The target is the TfoX N-terminal domain-containing protein from Rhodobacterales, and the binder is a nanobody; residues in both are numbered sequentially along the chain shown.

Target sequence: MPHNPDMAKQMRQDLGDLEGLTEQKMFGGLCYLHHGNMIGGVGPKGALYRTGKGALARALTLPGTTQMEMGGRKMGGFARLSNDAFADETTRLALTRMALDFVTTLPPKAPRS

Starting nanobody: QVQLQESGGGLVQPGGSLRLSCAASGFSDSTAITGWFRQAPGKEREFVAASDWLWGTINYADSVKGRFTISTDNAKNTVYLQMNSLNSGDTAVYYCAAAEPDNLSPDFLKAVDYWGQGTQVTVSS

In silico complex, binder last:
């Protein structure tokens, strides 16, 4: 199932004029990266934000956010935002700020080939 | 230290079934088992079944769709591959794989950070 292109466009707009921004298609979704480090993305089930471990508890207080899980294992440093909750500008921009605050502290990363 | 251990391989007749297991240890809170790959003699390692952990989508190679199923046991940090209706084309060493979440590639094989040692599956009459 492909991602919602309107949501991807909105996330791109939320990121503004970020230096070092690139995008990468991933398994029916679209991810945005800062110098090779994932900031977030939009997939078929909603949006994903790399808040880092330090901001995750704060992110999870926001409506419509959940901790990322894989195989029942809760993954650190990532918050999901539901498709419905993505419409809420306040929540979306707060998650964007948390992700940018974390990801811009990371050293640049070379792409894995 | 990240370790992956496959088990459950063996010799099976055509039409038979096997269940492979992959047990993981030494994972960080961001490391995840991504799925299963296989390598037949003289061939390149190929994708079999993998979870897109970003979006939760399960993907299967066309040659195994409808016959193979990936599943998990959350309590044991273990991933399984149920293989039904096996044929000789399924003979290979099967590997489970894991990745860090920030290893982003549209190619499942390139998105692997850790490999197990493999388990042999042989389908012969």
């Amino acid at each position: 199932m492909p991602h919602n292109p309107d949501m991807a466009k909105q996330m791109r707009q939320d990121l503004g004029d970020l230096e070092g921004l690139t995008e990468q298609k991933m398994f029916g979704g679209l991810c945005y990266l800062h110098h090779g480090n994932m900031i977030g993305g939009v997939g078929p089930k909603g949006a994903l934000y790399r808040t880092g471990k330090g901001a995750l508890a704060r992110a999870l207080t926001l409506p419509g956010t959940t901790q990322m899980e894989m195989g029942g294992r809760k993954m650190g440093g990532f918050a999901r935002l539901s498709n419905d909750a993505f419409a809420d500008e306040t929540t979306r921009l707060a998650l964007t700020r948390m992700a940018l605050d974390f990801v811009t502290t990371l050293p640049p990363k070379a792409p894995r080939s | 230290q990240v370790q992956l251990q496959e088990s459950g391989g063996g010799l099976v007749q055509p039409g038979g079934s096997l269940r492979l297991s992959c047990a993981a240890s030494g994972f960080s809170d961001s490391t995840a088992i991504t799925g299963w790959f296989r390598q037949a003699p003289g061939k390149e390692r190929e994708f079999v079944a993998a979870s897109d952990w970003l979006w939760g989508t399960i993907n299967y190679a066309d040659s195994v769709k409808g016959r193979f199923t990936i599943s998990t046991d959350n309590a044991k940090n273990t991933v399984y591959l149920q293989m039904n209706s096996l044929n000789s084309g399924d003979t290979a060493v099967y590997y489970c794989a894991a990745a860090e979440p920030d290893n982003l590639s549209p190619d499942f094989l390139k998105a692997v950070d850790y490999w197990g040692q493999g388990t042999q599956v042989t389908v012969s009459s």

Nothing here was measured: every structure and every binding outcome described below came out of a computer model.

The first trial combined S28I in CDR1 with W53I and T57I in CDR2. The predicted effect was neutral, so the starting design stayed the incumbent. Residue 28 kept its backbone hydrogen bond to the target's Arg73. Trp53 had lain against target Met68, Met70 and Phe78; Ile53 kept the two methionines, exchanged Phe78 for Arg73 and Met75, and held the backbone hydrogen bond to Arg80. Ile57 packed against Phe27, where Thr57 had only grazed Pro44. Since isoleucine is also hydrophobic, it probably suited the methionines about as well as tryptophan did.

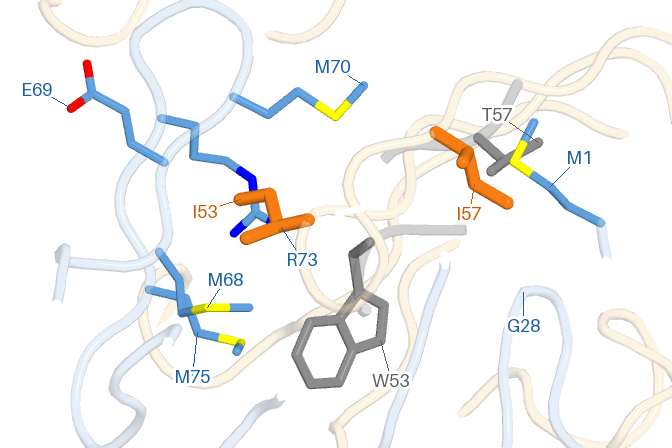
Close-up of W53I and T57I, with the old side chains in gray, the new ones in orange and the target's Met1, Gly28, Met68, Glu69, Met70, Arg73 and Met75 in blue. These views use one predicted model apiece and draw its polar contacts as dashes; the text follows the consensus of the predictions, so the two can differ.

Next came L54D and W55D in CDR2, together with N103E in CDR3. This was a far poorer predicted binder, and the incumbent was kept. Leu54 had packed on target Met26 and Met38, and Trp55 had covered a broad patch including Phe27, Cys31, Val42, Pro44 and Leu48, while its side chain hydrogen-bonded to the backbone of Met26. Asn103 had rested on Arg112. With the swaps in place, the model could not position any of the three new residues reliably. A likely reason is that two acidic side chains were asked to replace hydrophobic ones on a largely nonpolar surface.

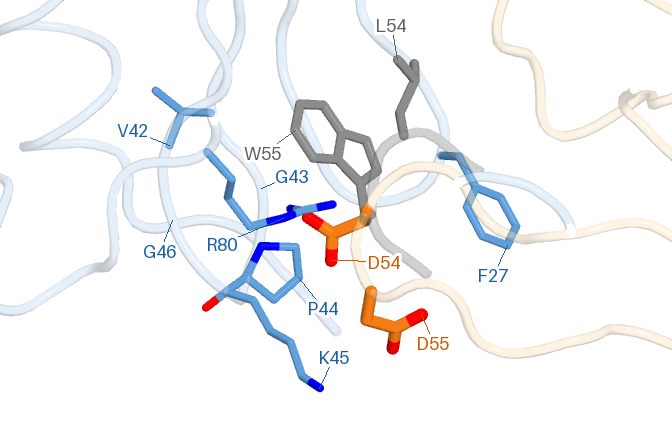
Close-up of L54D and W55D, showing the target's Phe27, Val42, Gly43, Pro44, Lys45, Gly46 and Arg80.

S28T in CDR1 and P101V in CDR3 were then tried together. The pair gave a predicted gain and became the incumbent. Thr28 made only light contact with target Arg73 and Met75, without the backbone hydrogen bond Ser28 had made. In CDR3, Pro101 had packed on Phe78, whereas Val101 packed on Met38. Nearby, the binder's Ile33 now lay against Met26 and Phe27. Valine's nonpolar side chain plausibly suits Met38, but the trial does not separate the two swaps.

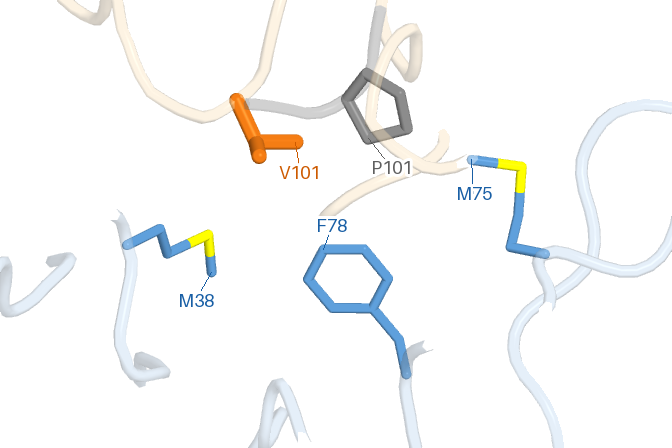
Close-up of P101V, showing the target's Met38, Met75 and Phe78.

The following trial paired L54V in CDR2 with P106A in CDR3. It was predicted to bind more weakly than the incumbent, which stayed in place. Leu54 had been packing on target Met38, Leu48 and Met68; Val54 lost all three and kept only its backbone hydrogen bond to Arg80. Residue 106 brushed Gln24 and Lys25 before and after. Valine's shorter side chain probably filled the space beside those hydrophobic residues less well.

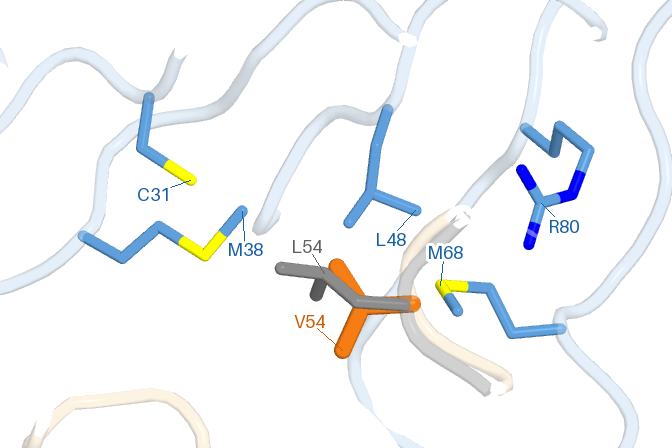
Close-up of L54V, showing the target's Cys31, Met38, Leu48, Met68 and Arg80.

W55F in CDR2 was then combined with L104V and P106S in CDR3. The result was a predicted loss, and the incumbent was retained. Phe55 still packed across Met26, Gly29, Cys31 and Val42, but the side-chain hydrogen bond from Trp55 to the backbone of Met26 was gone. Val104 kept Gln24 and Met26 and gave up Cys31. Ser106 gained a backbone-to-backbone hydrogen bond with Lys25. Phenylalanine is smaller than tryptophan and has no side-chain hydrogen-bonding group, which may have contributed, though three swaps were made at once.

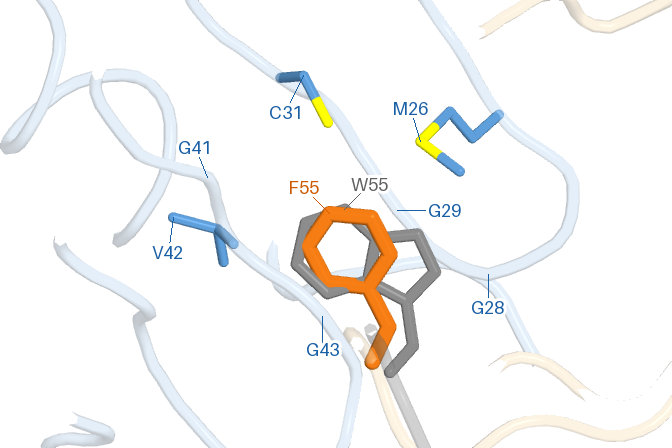
Close-up of W55F, showing the target's Met26, Gly28, Gly29, Cys31, Gly41, Val42 and Gly43.

Two CDR1 swaps, T28W and T31W, were joined by A111D in CDR3. The predicted effect was strongly negative, so none was carried forward. The two threonines had touched the target only lightly, near Arg73, Met70 and Met75. Ala111 had packed on Met26 and made a backbone hydrogen bond to Arg112. None of the three replacements could be placed with confidence. An acidic group facing Met26 is one plausible problem; the bulk of two tryptophans cannot be excluded as another.

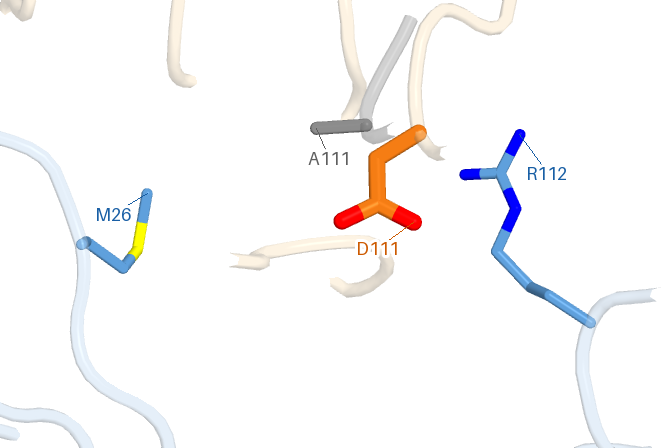
Close-up of A111D, showing the target's Met26 and Arg112.

A trial confined to CDR3 brought in L104G, V112E and D113Q. It was a poorer predicted binder, and the incumbent stood. Leu104 had packed on target Gln24, Met26 and Cys31; Gly104 merely skimmed Gln24 and Arg112. Val112's slight contact with Arg112 vanished, as did the salt bridge between Asp113 and the same arginine. The binder's Phe108 and Ala111 also came away from Met26. Glycine has no side chain to cover a hydrophobic patch, which probably accounts for part of the loss.

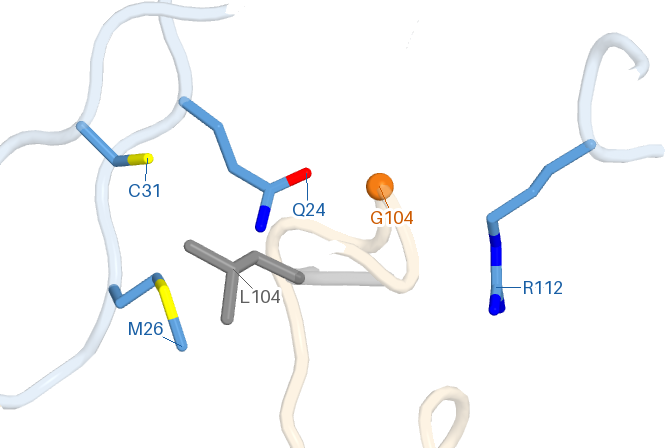
Close-up of L104G, showing the target's Gln24, Met26, Cys31 and Arg112.

W55L in CDR2 was tested with V101L and K110Y in CDR3. This set was predicted to bind far more weakly, leaving the incumbent unchanged. The incumbent's Trp55 packed from Gly29 to Gly43 and hydrogen-bonded to the Met26 backbone, Val101 sat on Met38, and Lys110 made a backbone hydrogen bond to Arg112. The model gave no dependable position for any of the replacements. Leucine is smaller than tryptophan and cannot make its side-chain hydrogen bond, a possible cause, but the other two swaps cloud the picture.

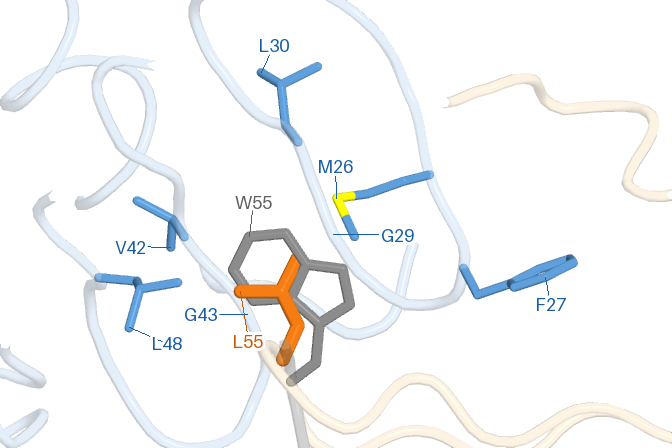
Close-up of W55L, showing the target's Met26, Phe27, Gly29, Leu30, Val42, Gly43 and Leu48.

Position 54 changed again in L54I, alongside S105W in CDR3. The predicted effect was negative, and the incumbent held. Ile54 kept the backbone hydrogen bond to target Arg80 but lost the packing on Met38, Leu48 and Met68. Trp105 replaced Ser105's light touches with packing on Pro111 and Arg112 and a backbone hydrogen bond to Gln24, while neighboring Ala111 lost both Met26 and its bond to Arg112. Isoleucine has the same number of carbons as leucine, so the shape of the side chain, not just its size, may matter here.

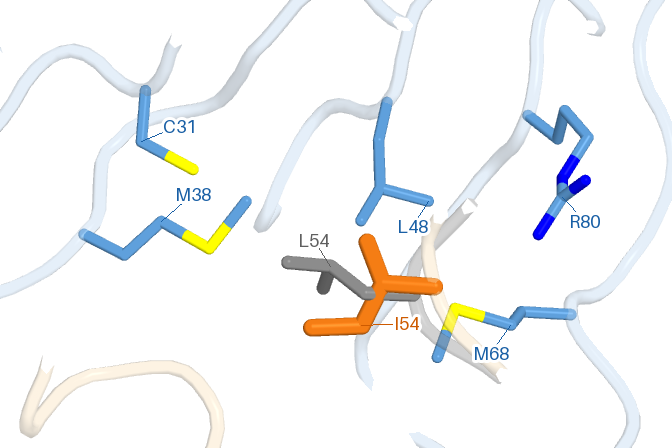
Close-up of L54I, showing the target's Cys31, Met38, Leu48, Met68 and Arg80.

Then W53K and L54V in CDR2 were made together with D102S in CDR3. By prediction the combination was far worse, and it was dropped. Trp53 had packed on target Met70 and Leu54 on Met38, Leu48 and Met68. Asp102 had formed salt bridges with Arg50 and Lys109, and its side chain had hydrogen-bonded to the backbone of Met38. All three new residues lost any well-defined position. Serine carries no charge and so cannot restore those salt bridges, which may explain part of the result.

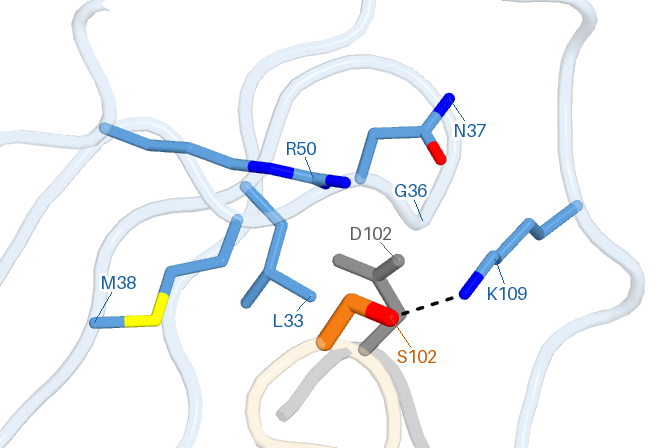
Close-up of D102S, showing the target's Leu33, Gly36, Asn37, Met38, Arg50 and Lys109.

G56D in CDR2 and N103S in CDR3 followed. Together they made a better predicted binder and became the incumbent, joining Thr28 and Val101. Gly56 had offered only a backbone hydrogen bond to target Lys45; Asp56 kept it and added packing and a salt bridge to the same lysine. Ser103 still packed on Arg112, as Asn103 had. The new pairing of opposite charges probably helped, although the gain belongs to the pair as tested.

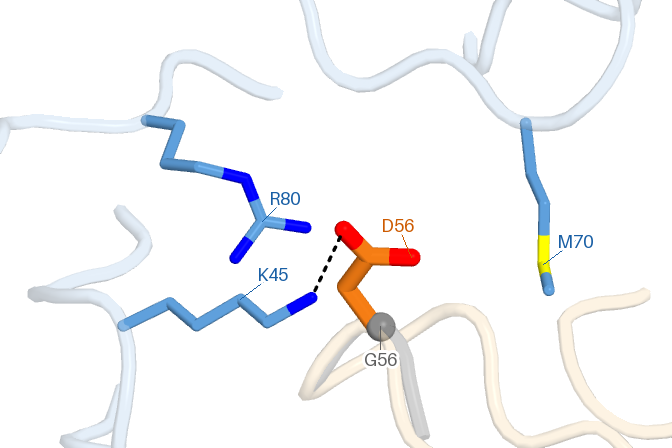
Close-up of G56D, showing the target's Lys45, Met70 and Arg80.

W55L returned, this time with D113N in CDR3. Again there was a predicted loss, and the incumbent stayed. Leu55 was placed with confidence here, but its packing shrank to target Met26 and Gly29, without Leu30, Cys31, Val42 or the hydrogen bond to the Met26 backbone. Asn113 exchanged a salt bridge with Arg112 for slight contact. Leucine's smaller side chain probably left part of the patch uncovered.

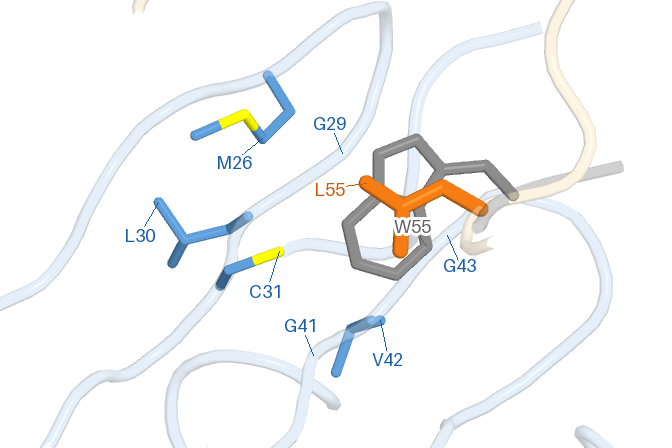
Close-up of W55L, showing the target's Met26, Gly29, Leu30, Cys31, Gly41, Val42 and Gly43.

The next trial put A32E in CDR1 and D102H and A111W in CDR3. It was a far poorer predicted binder and was not adopted. Residue 32 stayed marginal, touching target Met70 instead of Met75. His102 kept contact with Lys109, including a hydrogen bond, but lost Asn37, Met38 and the salt bridges to Arg50 and Lys109. Trp111 packed on Met26 and Phe27 without Ala111's backbone bond to Arg112. Histidine lacks aspartate's negative charge, a probable handicap beside two basic residues.

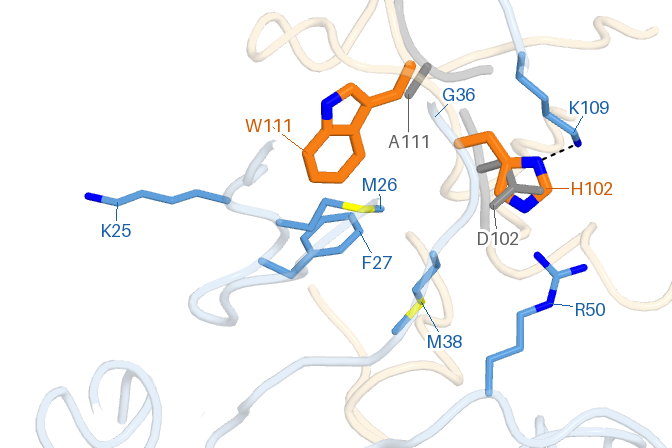
Close-up of D102H and A111W, showing the target's Lys25, Met26, Phe27, Gly36, Met38, Arg50 and Lys109.

Two larger aromatics entered CDR3 through S103W and L104F. The pair was predicted to bind far more weakly, and the incumbent remained. Yet Trp103 packed on both Lys109 and Arg112, where Ser103 had reached only Arg112, and Phe104 kept Met26 and Cys31 while trading Gln24 for Met38. The binder's Ile33 did lose Met26 and Phe27, but the contacts do not convincingly explain so large a drop.

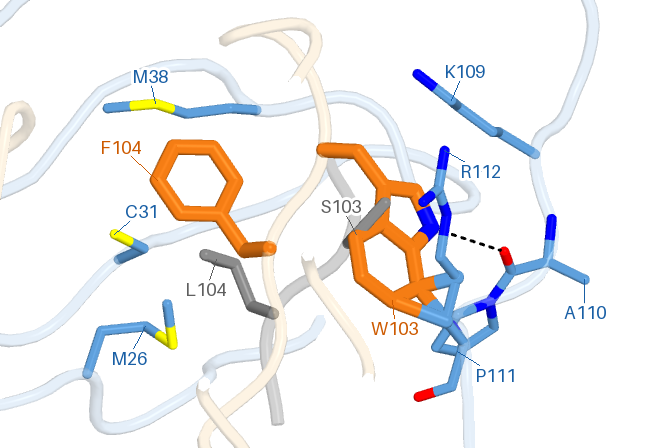
Close-up of S103W and L104F, showing the target's Met26, Cys31, Met38, Lys109, Ala110, Pro111 and Arg112.

S30Y in CDR1 was combined with P106S and D113G in CDR3. The trial brought a predicted gain, and all three swaps were carried forward. Ser30 had barely met target Met75; Tyr30 packed on Arg50 and Phe78. Ser106 gave up proline's packing on Gln24 and Ser113 for a backbone-to-backbone hydrogen bond with Lys25. Gly113 abandoned the salt bridge with Arg112. Tyrosine's aromatic ring is a plausible source of benefit against Phe78, though no single swap was isolated.

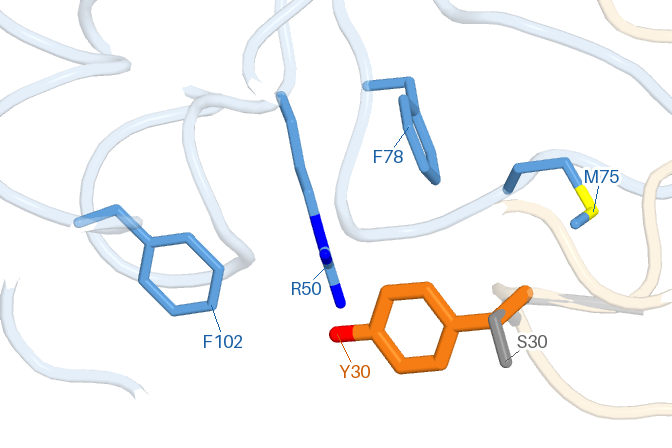
Close-up of S30Y, showing the target's Arg50, Met75, Phe78 and Phe102.

W55F and L104V were then tried on a background already carrying Ser106. They made a poorer predicted binder, so Trp55 and Leu104 stayed. Phe55 again kept most of the packing but not the hydrogen bond to the Met26 backbone. Val104 packed on more target residues than Leu104 had, adding Gln24, Cys31 and Leu33 to Met26, but lost a backbone hydrogen bond to Arg112. The weaker showing of Phe55 may reflect its smaller ring and missing hydrogen bond, since position 104 gained packing.

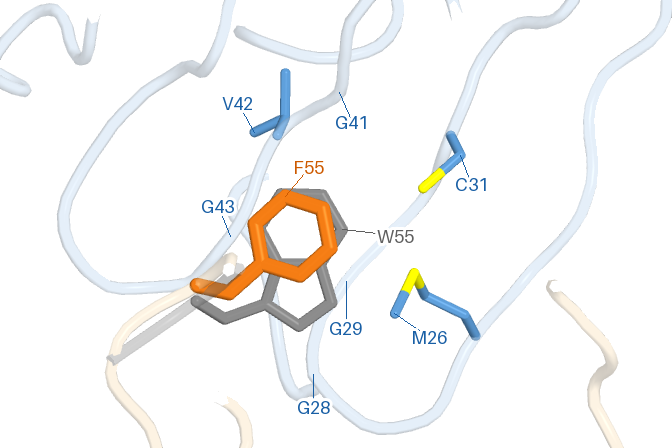
Close-up of W55F, showing the target's Met26, Gly28, Gly29, Cys31, Gly41, Val42 and Gly43.

Last came I33T in CDR1 with D52N in CDR2. The predicted effect was negative, and the incumbent was left as it was. Thr33 held on to target Phe27 but lost Met26, and the binder's Ala111 also lost Met26. Asn52 packed on Phe27 just as Asp52 had. Threonine is more polar than isoleucine and probably suits the methionine less well.

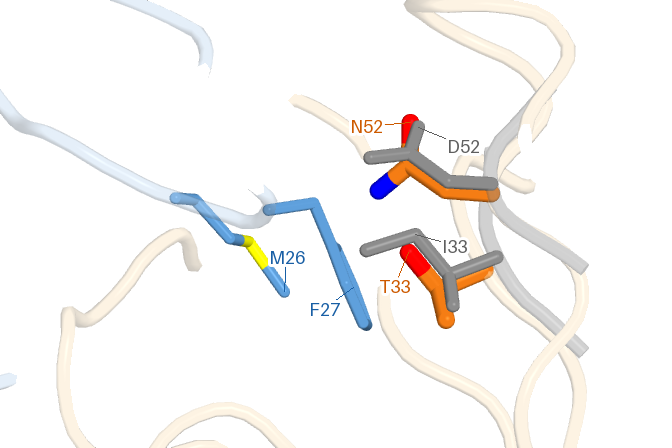
Close-up of I33T and D52N, showing the target's Met26 and Phe27.

The best design overall was therefore the one that introduced Tyr30, Ser106 and Gly113, on top of Thr28, Asp56, Val101 and Ser103. It was a far better predicted binder than the starting nanobody, though its modelled interface carries only moderate confidence.

Final nanobody: QVQLQESGGGLVQPGGSLRLSCAASGFTDYTAITGWFRQAPGKEREFVAASDWLWDTINYADSVKGRFTISTDNAKNTVYLQMNSLNSGDTAVYYCAAAEVDSLSSDFLKAVGYWGQGTQVTVSS

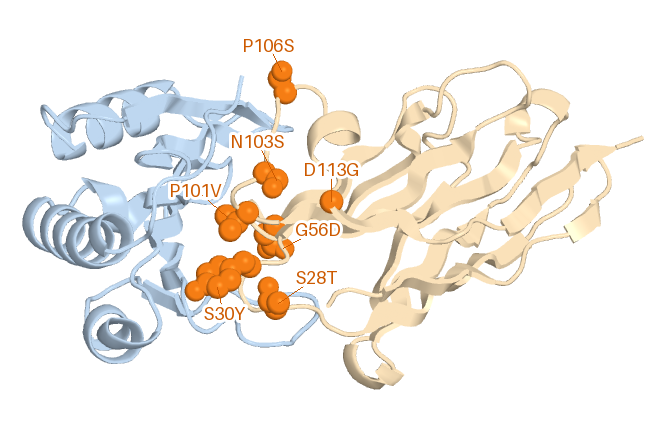
The whole final complex, with the target in pale blue, the binder in pale orange and the side chains that differ from the start as orange spheres.

What the predictions favor is a hydrophobic center with acidic residues placed opposite basic ones. Trp55 anchors that center, spreading over the target from Gly29 to Gly43. Phenylalanine, leucine and aspartate all appeared there only in losing sets. Its hydrogen bond to Met26 may help but is not clearly decisive, because it also disappeared in the first trial without a change in rank. Position 54 favors leucine against Met38, Leu48 and Met68; valine and isoleucine lost that packing, and aspartate fared no better.

Around them, Ile33, Leu104 and Ala111 favor nonpolar contact with Met26. Threonine at 33, glycine at 104, and aspartate or tryptophan at 111 all came with losses, as did valine and phenylalanine at 104, even though those two packed well. Val101 and Tyr30 arrived in winning sets, near Met38 and Phe78. Position 53 seems more tolerant: isoleucine was part of a neutral set, while lysine was part of a heavy loss.

Charge matters at the edges. Asp102 faces Arg50 and Lys109, and both serine and histidine there accompanied large losses, so an acid looks worth keeping. Asp56 opposite Lys45 is a promising addition. Asp29, which was never varied, forms salt bridges with Lys53 and Arg73. Not every salt bridge was needed, however: the one from Asp113 to Arg112 was given up in a winning set.

The predictions advise against acids in the hydrophobic center, trimming Trp55 or Leu54, and adding large aromatics on the strength of extra contacts alone. Tryptophans at 28 and 31, at 103, at 105 and at 111 all appeared in losing sets, while Tyr30 came with a gain. Most swaps were tested in company, so these preferences are best treated as hypotheses to test one position at a time.